The target was a DUF4254 domain-containing protein from Nocardia brasiliensis.

Target sequence: MKNDLSAPLPTAATVRQSLPDYHQMSEAFQQAVGDKPGCHMILQLGSALAQLHRTSRIQPHRCGEADRRRTELVILIDNWVATHLPGRPGWPGPSTSLGVAADEMAAAQVDADHRLRHWESVGHHSVHEARDRLSKAANRWSDLVAEIVAAQPY

Starting binder sequence: MSYVPLSREEILELLRNRGSQEPRVARALIRYLASIGDPDDDGEKSARFIKALRSGDLDEAERIYAV

This is the structural model for those sequences.
């Protein structure tokens, strides 16, 4: 419907560039919210997810509010995907929520950053555990991005 | 009646109607969602932010939830 027969269709490379890779997401999680106002919407939402995880760590009494706000951010991510990457006709959407994948990776990144800053007190094994968790979350992100890309025309 | 929070439907509407063409709207809204402050400040600050955003005063909205 949106594609005109006379207009160029998106390519797989163009569609891959429509979603951040895990390196870009990791960088965004470590940045202040709104630090790069022209960057991809998903990166901005990711930065906000990470900030809310940091807030929950620093101010545990606000974790209920932070959880509610992260739920809204997850919905915004999934809405962005549904709007901009709807896939071929008949595609029901990704098998799992991209927003949840972003939130899990943000949590893992915040935890890994915390343990790295306190490595002398938590030990090398604790840092390795956090990095392994982050690596697994990054793989889940990458797999889901690949699923979404594969569902687009071309 | 000093504080009426943005509903999920209103947030989505703002992003659909303005955020894709107005990056400042998206940034301001995302900063609001990421900000958790003192309850007393949140009430007044949030009300001023929501009023500014609804009226299109992006300079005020960005000033309220600045980094």
């Amino acid at each position: 419907m949106k594609n005109d027969l006379s207009a160029p269709l998106p390519t797989a490379a163009t569609v891959r560039q429509s979603l951040p890779d895990y390196h870009q997401m990791s960088e965004a999680f470590q940045q202040a919210v709104g630090d790069k106002p022209g960057c991809h919407m998903i990166l901005q939402l990711g930065s906000a997810l990470a900030q809310l995880h940091r807030t929950s760590r620093i101010q545990p009494h606000r974790c209920g509010e932070a959880d509610r706000r992260r739920t809204e951010l997850v919905i915004l991510i999934d809405n962005w995907v549904a709007t901009h990457l709807p896939g071929r006709p008949g595609w029901p959407g990704p098998s799992t929520s991209l927003g949840v994948a972003a939130d899990e990776m943000a949590a893992a990144q915040v935890d890994a950053d915390h343990r790295l800053r306190h490595w002398e007190s938590v030990g090398h094994h604790s840092v390795h555990e956090a990095r392994d968790r982050l690596s697994k979350a990054a793989n889940r992100w990458s797999d889901l991005v690949a699923e979404i890309v594969a569902a687009q025309p071309y | 009646m000093s504080y009426v929070p943005l509903s999920r439907e209103e947030i989505l509407e703002l992003l659909r109607n303005r955020g894709s063409q107005e990056p400042r709207v998206a940034r301001a809204l995302i900063r609001y969602l990421a900000s958790i402050g003192d309850p007393d400040d949140d009430g007044e600050k949030s009300a001023r932010f929501i009023k500014a955003l609804r009226s299109g005063d992006l300079d005020e909205a960005e000033r309220i939830y600045a980094v």

All structures and binding effects described here were computed, not measured.

The first mutant of the starting template was L12M/A26K/A34M/I36F. Binder L12 had touched target L76 and N79, A26 target M41, and A34 target V33 and A48, while loop residue I36 lay among target L52, T55, R62, E65, A66 and R69. Predicted affinity fell sharply. No reliable binding pose emerged; the larger side chains may have crowded the interface, but none could be blamed individually.

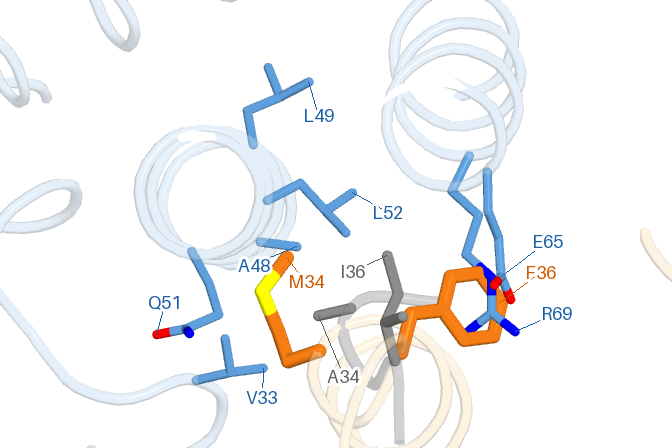
I36F and A34M laid onto the template's pose near target V33, A48, L52 and R69, with old side chains gray, new ones orange and target residues blue. These views use one predicted model apiece and draw its polar contacts as dashes; a bond that most other predictions lack is treated as absent in the text.

P39D replaced a loop proline that grazed target R62. Predicted affinity was about the same. The aspartate made no lasting contact, suggesting that the proline's had mattered little.

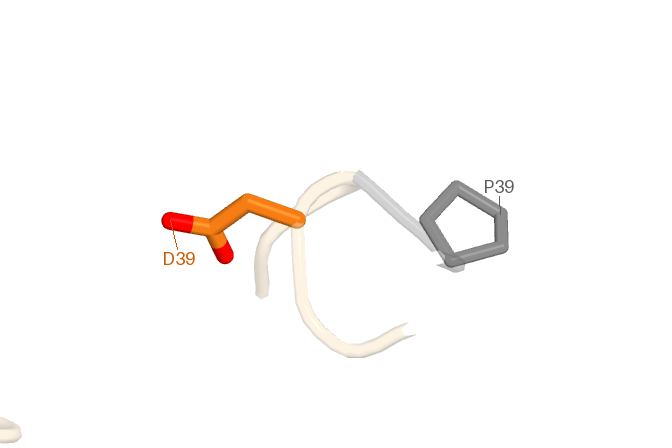
P39D, with the old binder laid onto the new pose.

R8H changed a helix 1 arginine that lay against target I75 and formed a salt bridge with target E72. The mutant matched the template in silico. Histidine hydrogen-bonded to E72 instead, so the charge pair appeared dispensable.

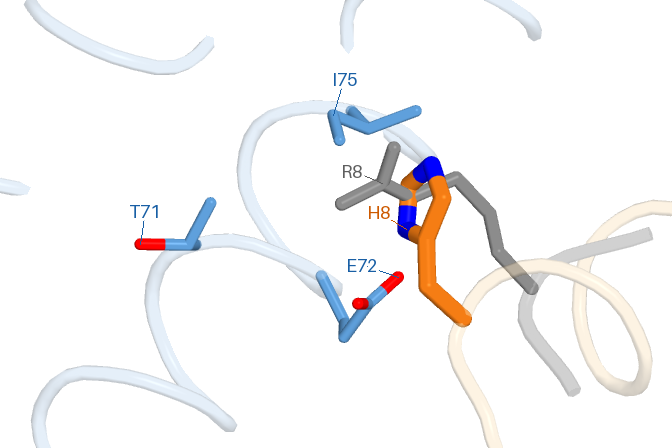
R8H beside target T71, E72 and I75.

In M1S/P23E/I36A/D38E, M1 and P23 had no stable contacts, D38 brushed target R62, and I36 occupied the patch around target L52, T55 and R69. Predicted affinity rose sharply, and this mutant became the template. The binder shifted: A36 touched only target R69, E23 reached target M41, and binder Y3 settled against target E65, R68 and R69, while binder R8 lost its salt bridge. Trimming residue 36 may have allowed a better seating, although no mutation was tested alone.

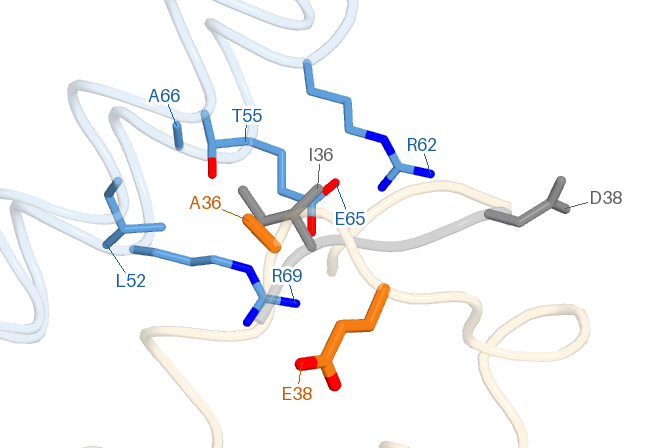
I36A and D38E near target L52, T55, R62 and R69.

S2G altered a serine with no regular target partner. Predicted affinity held level. Glycine also stayed free, and a new hydrogen bond from binder S1 to target E65 brought no evident benefit.

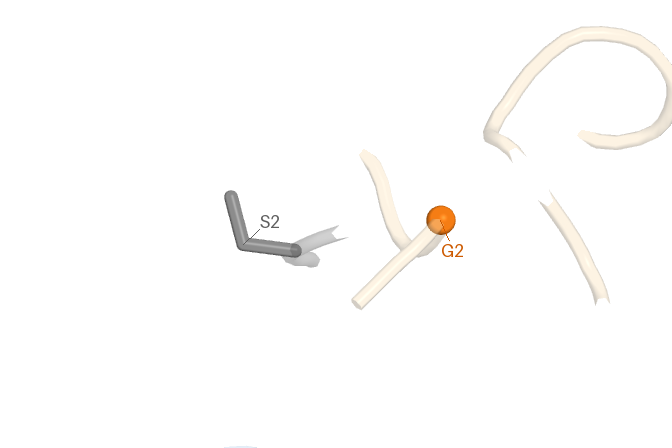
S2G, with the old binder laid onto the new pose.

Next came R8Y/L33A/A34L/S35R. R8 had touched target I75; in helix 2, L33 lay against target R69, E72 and L73, A34 met target A48, and S35 hydrogen-bonded to target R69. The mutant underperformed badly in silico. A33 touched target L52 and L73 but lost R69 and E72, R35 only skimmed R69, and binder Y3 lost its hydrogen bond to target E72. Y8 retained target I75, and L34 added target Q51. Removing leucine's bulk at 33 was one plausible cause.

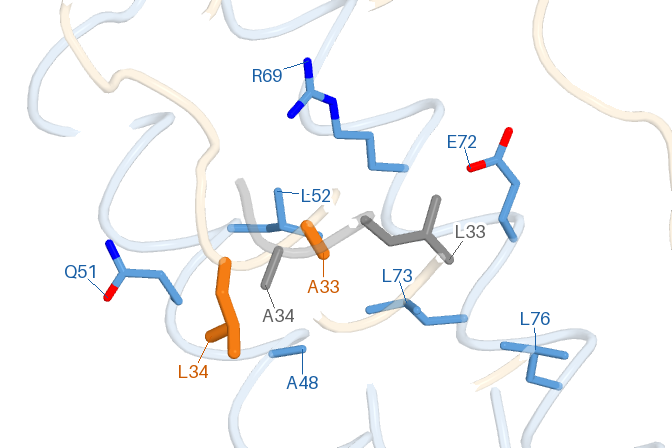
L33A and A34L among target A48, Q51, L52, R69 and L73.

A34L alone enlarged the alanine facing target A48. Predicted affinity hardly moved. Leucine extended to target Q51 and L52, but other contacts slipped, including binder I30 against target M41. This tolerance pointed to the other mutations, or their combination, as the previous mutant's problem.

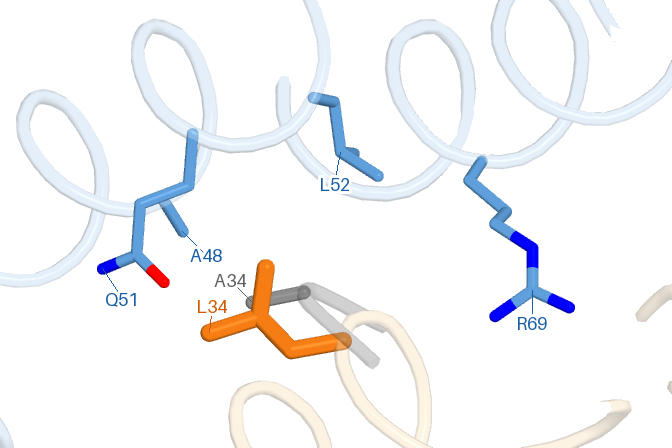
A34L beside target A48, Q51 and L52.

A36E replaced the alanine resting on target R69. It performed like the template in silico. Glutamate hydrogen-bonded to target T55, indicating that this position could accept a longer, polar side chain.

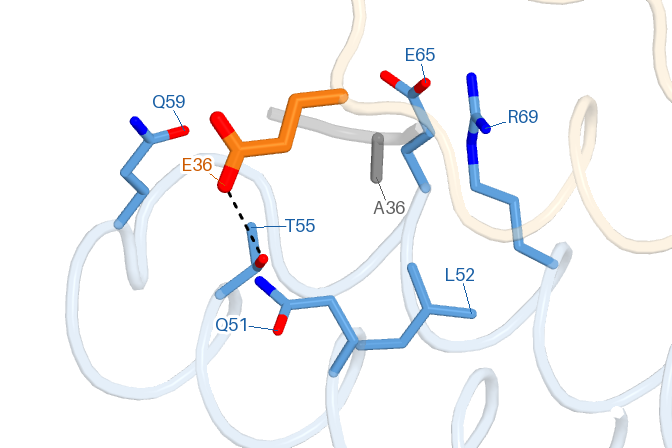
A36E near target T55, Q59, E65 and R69.

S2G/R8E/R54K/V67P changed two noncontacting residues, along with R8 beside target I75 and V67 beside target D35. There was no clear change in predicted affinity. P67 let go of D35, while E8 still touched I75, further evidence that position 8 did not need a positive charge.

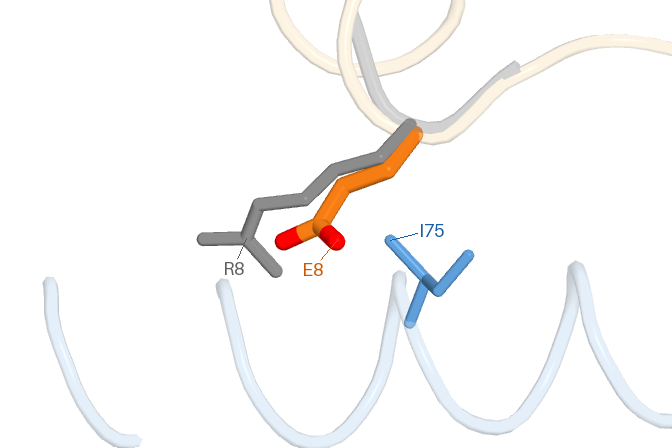
R8E beside target I75.

In P5Q/L6K/E23D/I30E, P5 had touched target R68, the L6 backbone bonded to target E72, E23 met target M41, and I30 nestled among target M41, Q44, L45 and L73. Predicted affinity dropped steeply. The binder adopted a different pose, with Q5 and K6 detached, D23 at target P37 and G38, and E30 just reaching target V33. A charge at 30 probably suited its largely hydrophobic site poorly, though the loop mutations may also have contributed.

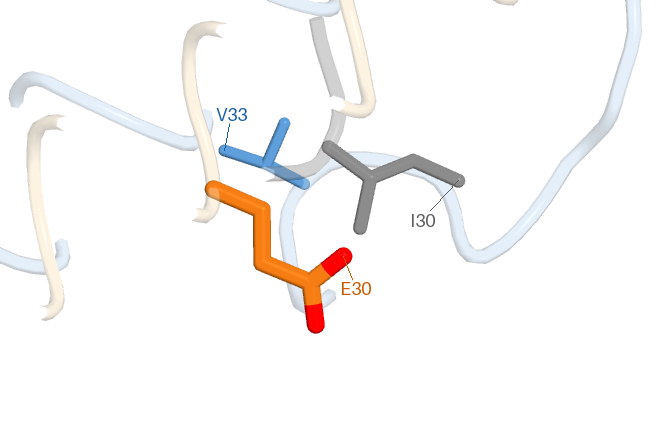
I30E near target V33, with the old binder laid onto the new pose.

E23W/R27F/L29R/E38D followed. E23 and R27 had both touched target M41, R27 also hydrogen-bonding to target Q44 and the C39 backbone; L29 lay on target L76, and E38 was free. In silico, the mutant fell far short of the template. Both aromatics met M41, but residue 27 lost its hydrogen bonds, R29 exchanged L76 for a salt bridge with target E72, and D38 brushed target R62. The new charge pair apparently could not replace the lost bonds and hydrophobic packing.

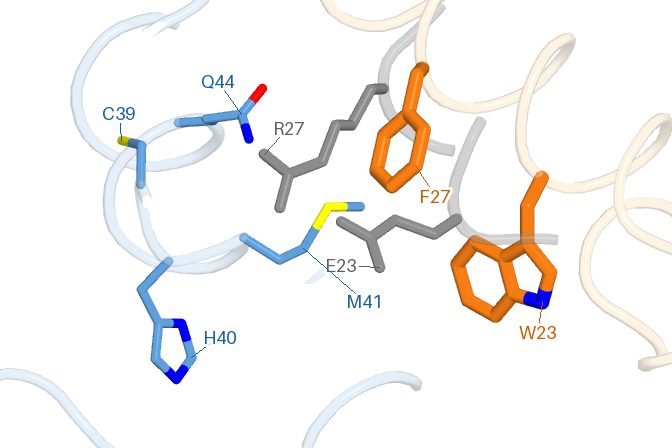
R27F and E23W near target C39, H40, M41 and Q44.

P39E changed a proline that had no persistent contact in this template. Predicted affinity stayed put. Glutamate likewise found no partner, consistent with a peripheral position.

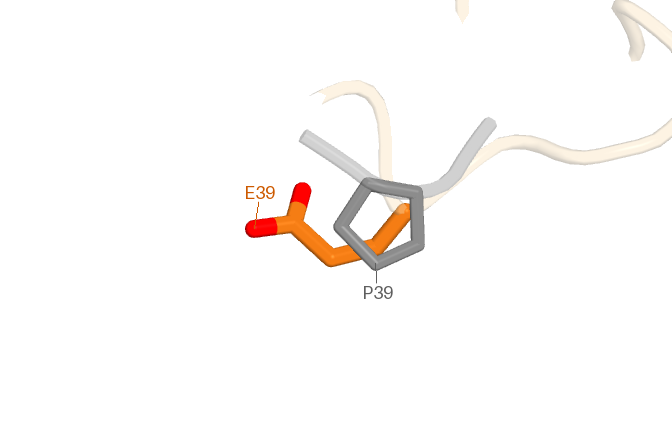
P39E, with no target residue close enough to draw.

L33R replaced the leucine lying against target R69, E72 and L73. Predicted affinity fell a long way. Arginine kept those neighbours and added a salt bridge to E72, but packing was lost between binder Y3 and target E72, binder R27 and target Q44, and binder I30 and target L73. A long, charged side chain probably cost too much to bury here and unsettled its surroundings.

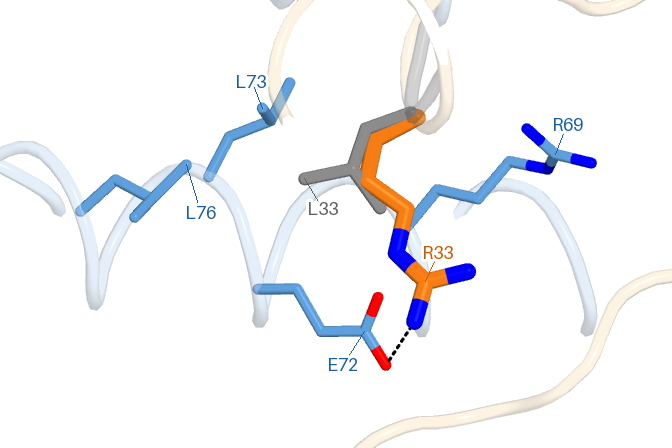
L33R among target R69, E72, L73 and L76.

In R31S/A34L/S35H/D59E, R31 had skimmed target Q44, A34 touched target A48, S35 hydrogen-bonded to target R69, and D59 had no partner. The mutant ran level with the template in silico. L34 again reached target Q51 and L52, S31 and E59 were unengaged, and H35 only grazed R69. The serine's hydrogen bond seemed replaceable, perhaps by the new one from the binder's A36 backbone to R69.

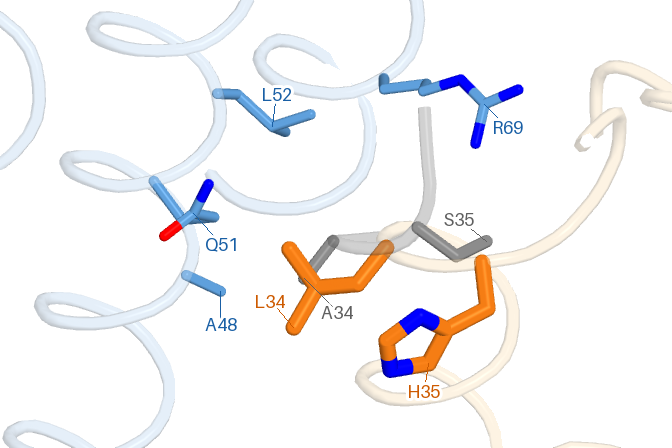
A34L and S35H near target A48, Q51, L52 and R69.

Y3E/L6Y/A26M/L33E altered Y3, which spanned target E65, R68, R69 and E72, and L6, whose backbone bonded to E72. A26 had faced target M41, and L33 target R69, E72 and L73. This mutant underperformed in silico. Residues 3 and 6 disengaged, although M26 added target L45 and L76 and E33 kept the leucine's neighbours. Losing the tyrosine ring and placing an acid beside target E72 were both plausible costs.

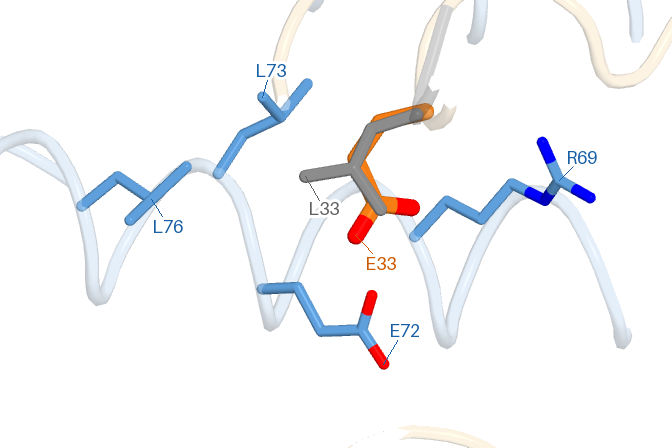
L33E among target R69, E72, L73 and L76.

E23D shortened the glutamate touching target M41. Predicted affinity was essentially unchanged. Aspartate kept that contact, making it an unlikely sole cause of the decline with P5Q/L6K/E23D/I30E.

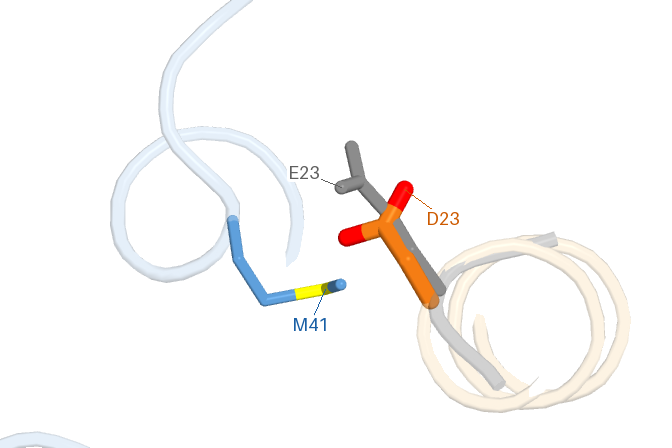
E23D beside target M41.

L6E/R8I/E23L/A36G changed residues that contacted target E72, I75, M41 and R69, respectively. A large fall in predicted affinity followed. The pose moved: E6 and L23 came away, I8 shifted to target E72, G36 made only glancing contacts, and binder Y3 left target E65, R68 and R69. Repulsion between binder E6 and target E72, or extra flexibility from glycine, could have contributed.

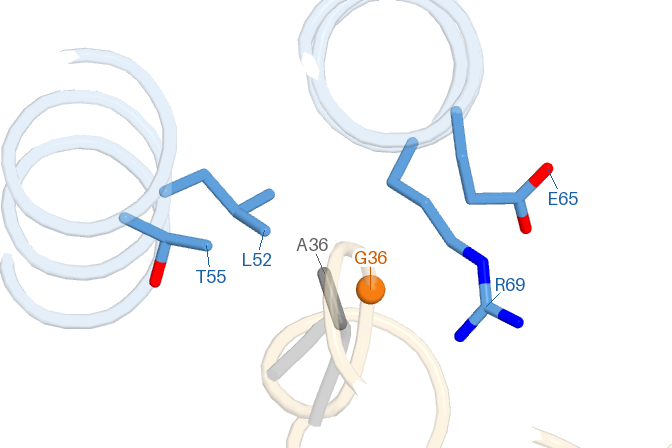
A36G near target L52, T55, E65 and R69.

S46Q lengthened a helix 3 serine with no stable target contact. It outperformed the template in silico and was carried forward. Glutamine only brushed target E65 and R69, but the binder's A36 and G37 backbones gained hydrogen bonds to target T55 and Q59, respectively. The benefit was probably indirect, through the placement of this loop, and came despite binder D41 approaching the similarly charged target E65.

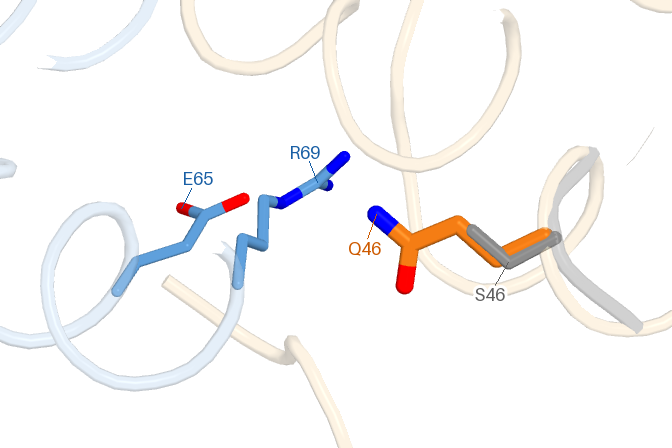
S46Q near target E65 and R69.

S2G was tried on the new template, where the serine still lacked a target partner. Predicted affinity remained about the same. Glycine formed no lasting contact either, suggesting a side chain of little importance.

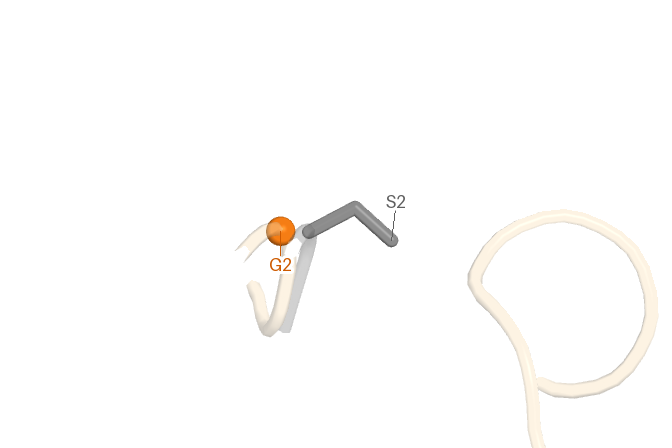
S2G, with the old binder superposed on the new pose.

The best design overall carried M1S/P23E/I36A/D38E/S46Q and far outperformed the starting binder in silico, with a confidently predicted interface.

Final binder sequence: SSYVPLSREEILELLRNRGSQEERVARALIRYLASAGEPDDDGEKQARFIKALRSGDLDEAERIYAV

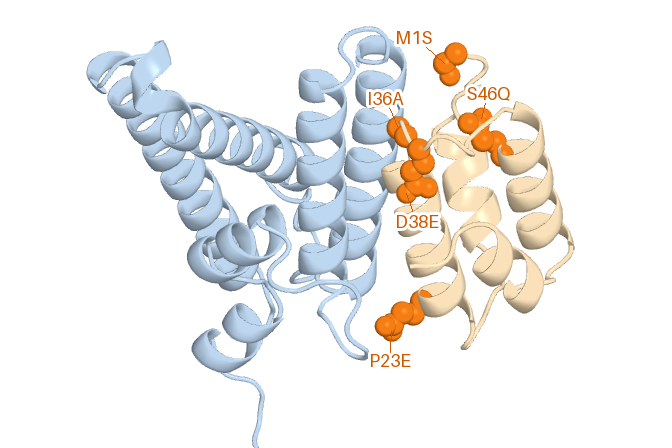
The final complex, with the target pale blue, the binder pale orange and side chains that differ from the start as orange spheres.

The predictions favored a hydrophobic face on binder helix 2, with L29 on target L76, I30 among target M41, L45 and L73, and L33 against target R69, E72 and L73. Around it, they favored a hydrogen-bonding arginine at binder 27 for target C39 and Q44, and a tyrosine at binder 3 lying across target E65, R68, R69 and E72. Alanine at binder 36 and glutamine at 46 accompanied a loop whose backbone bonded to target T55 and Q59. Single mutations supported L33 and Q46; the other preferences rested on contacts and combined mutations.

Binder positions 2, 8 and 39 tolerated change, and D23, L34 and E36 were accepted without predicted gain. The main thing to avoid was charge at binder 29, 30 or 33: every mutant carrying it lost predicted affinity, even when it formed a salt bridge with target E72.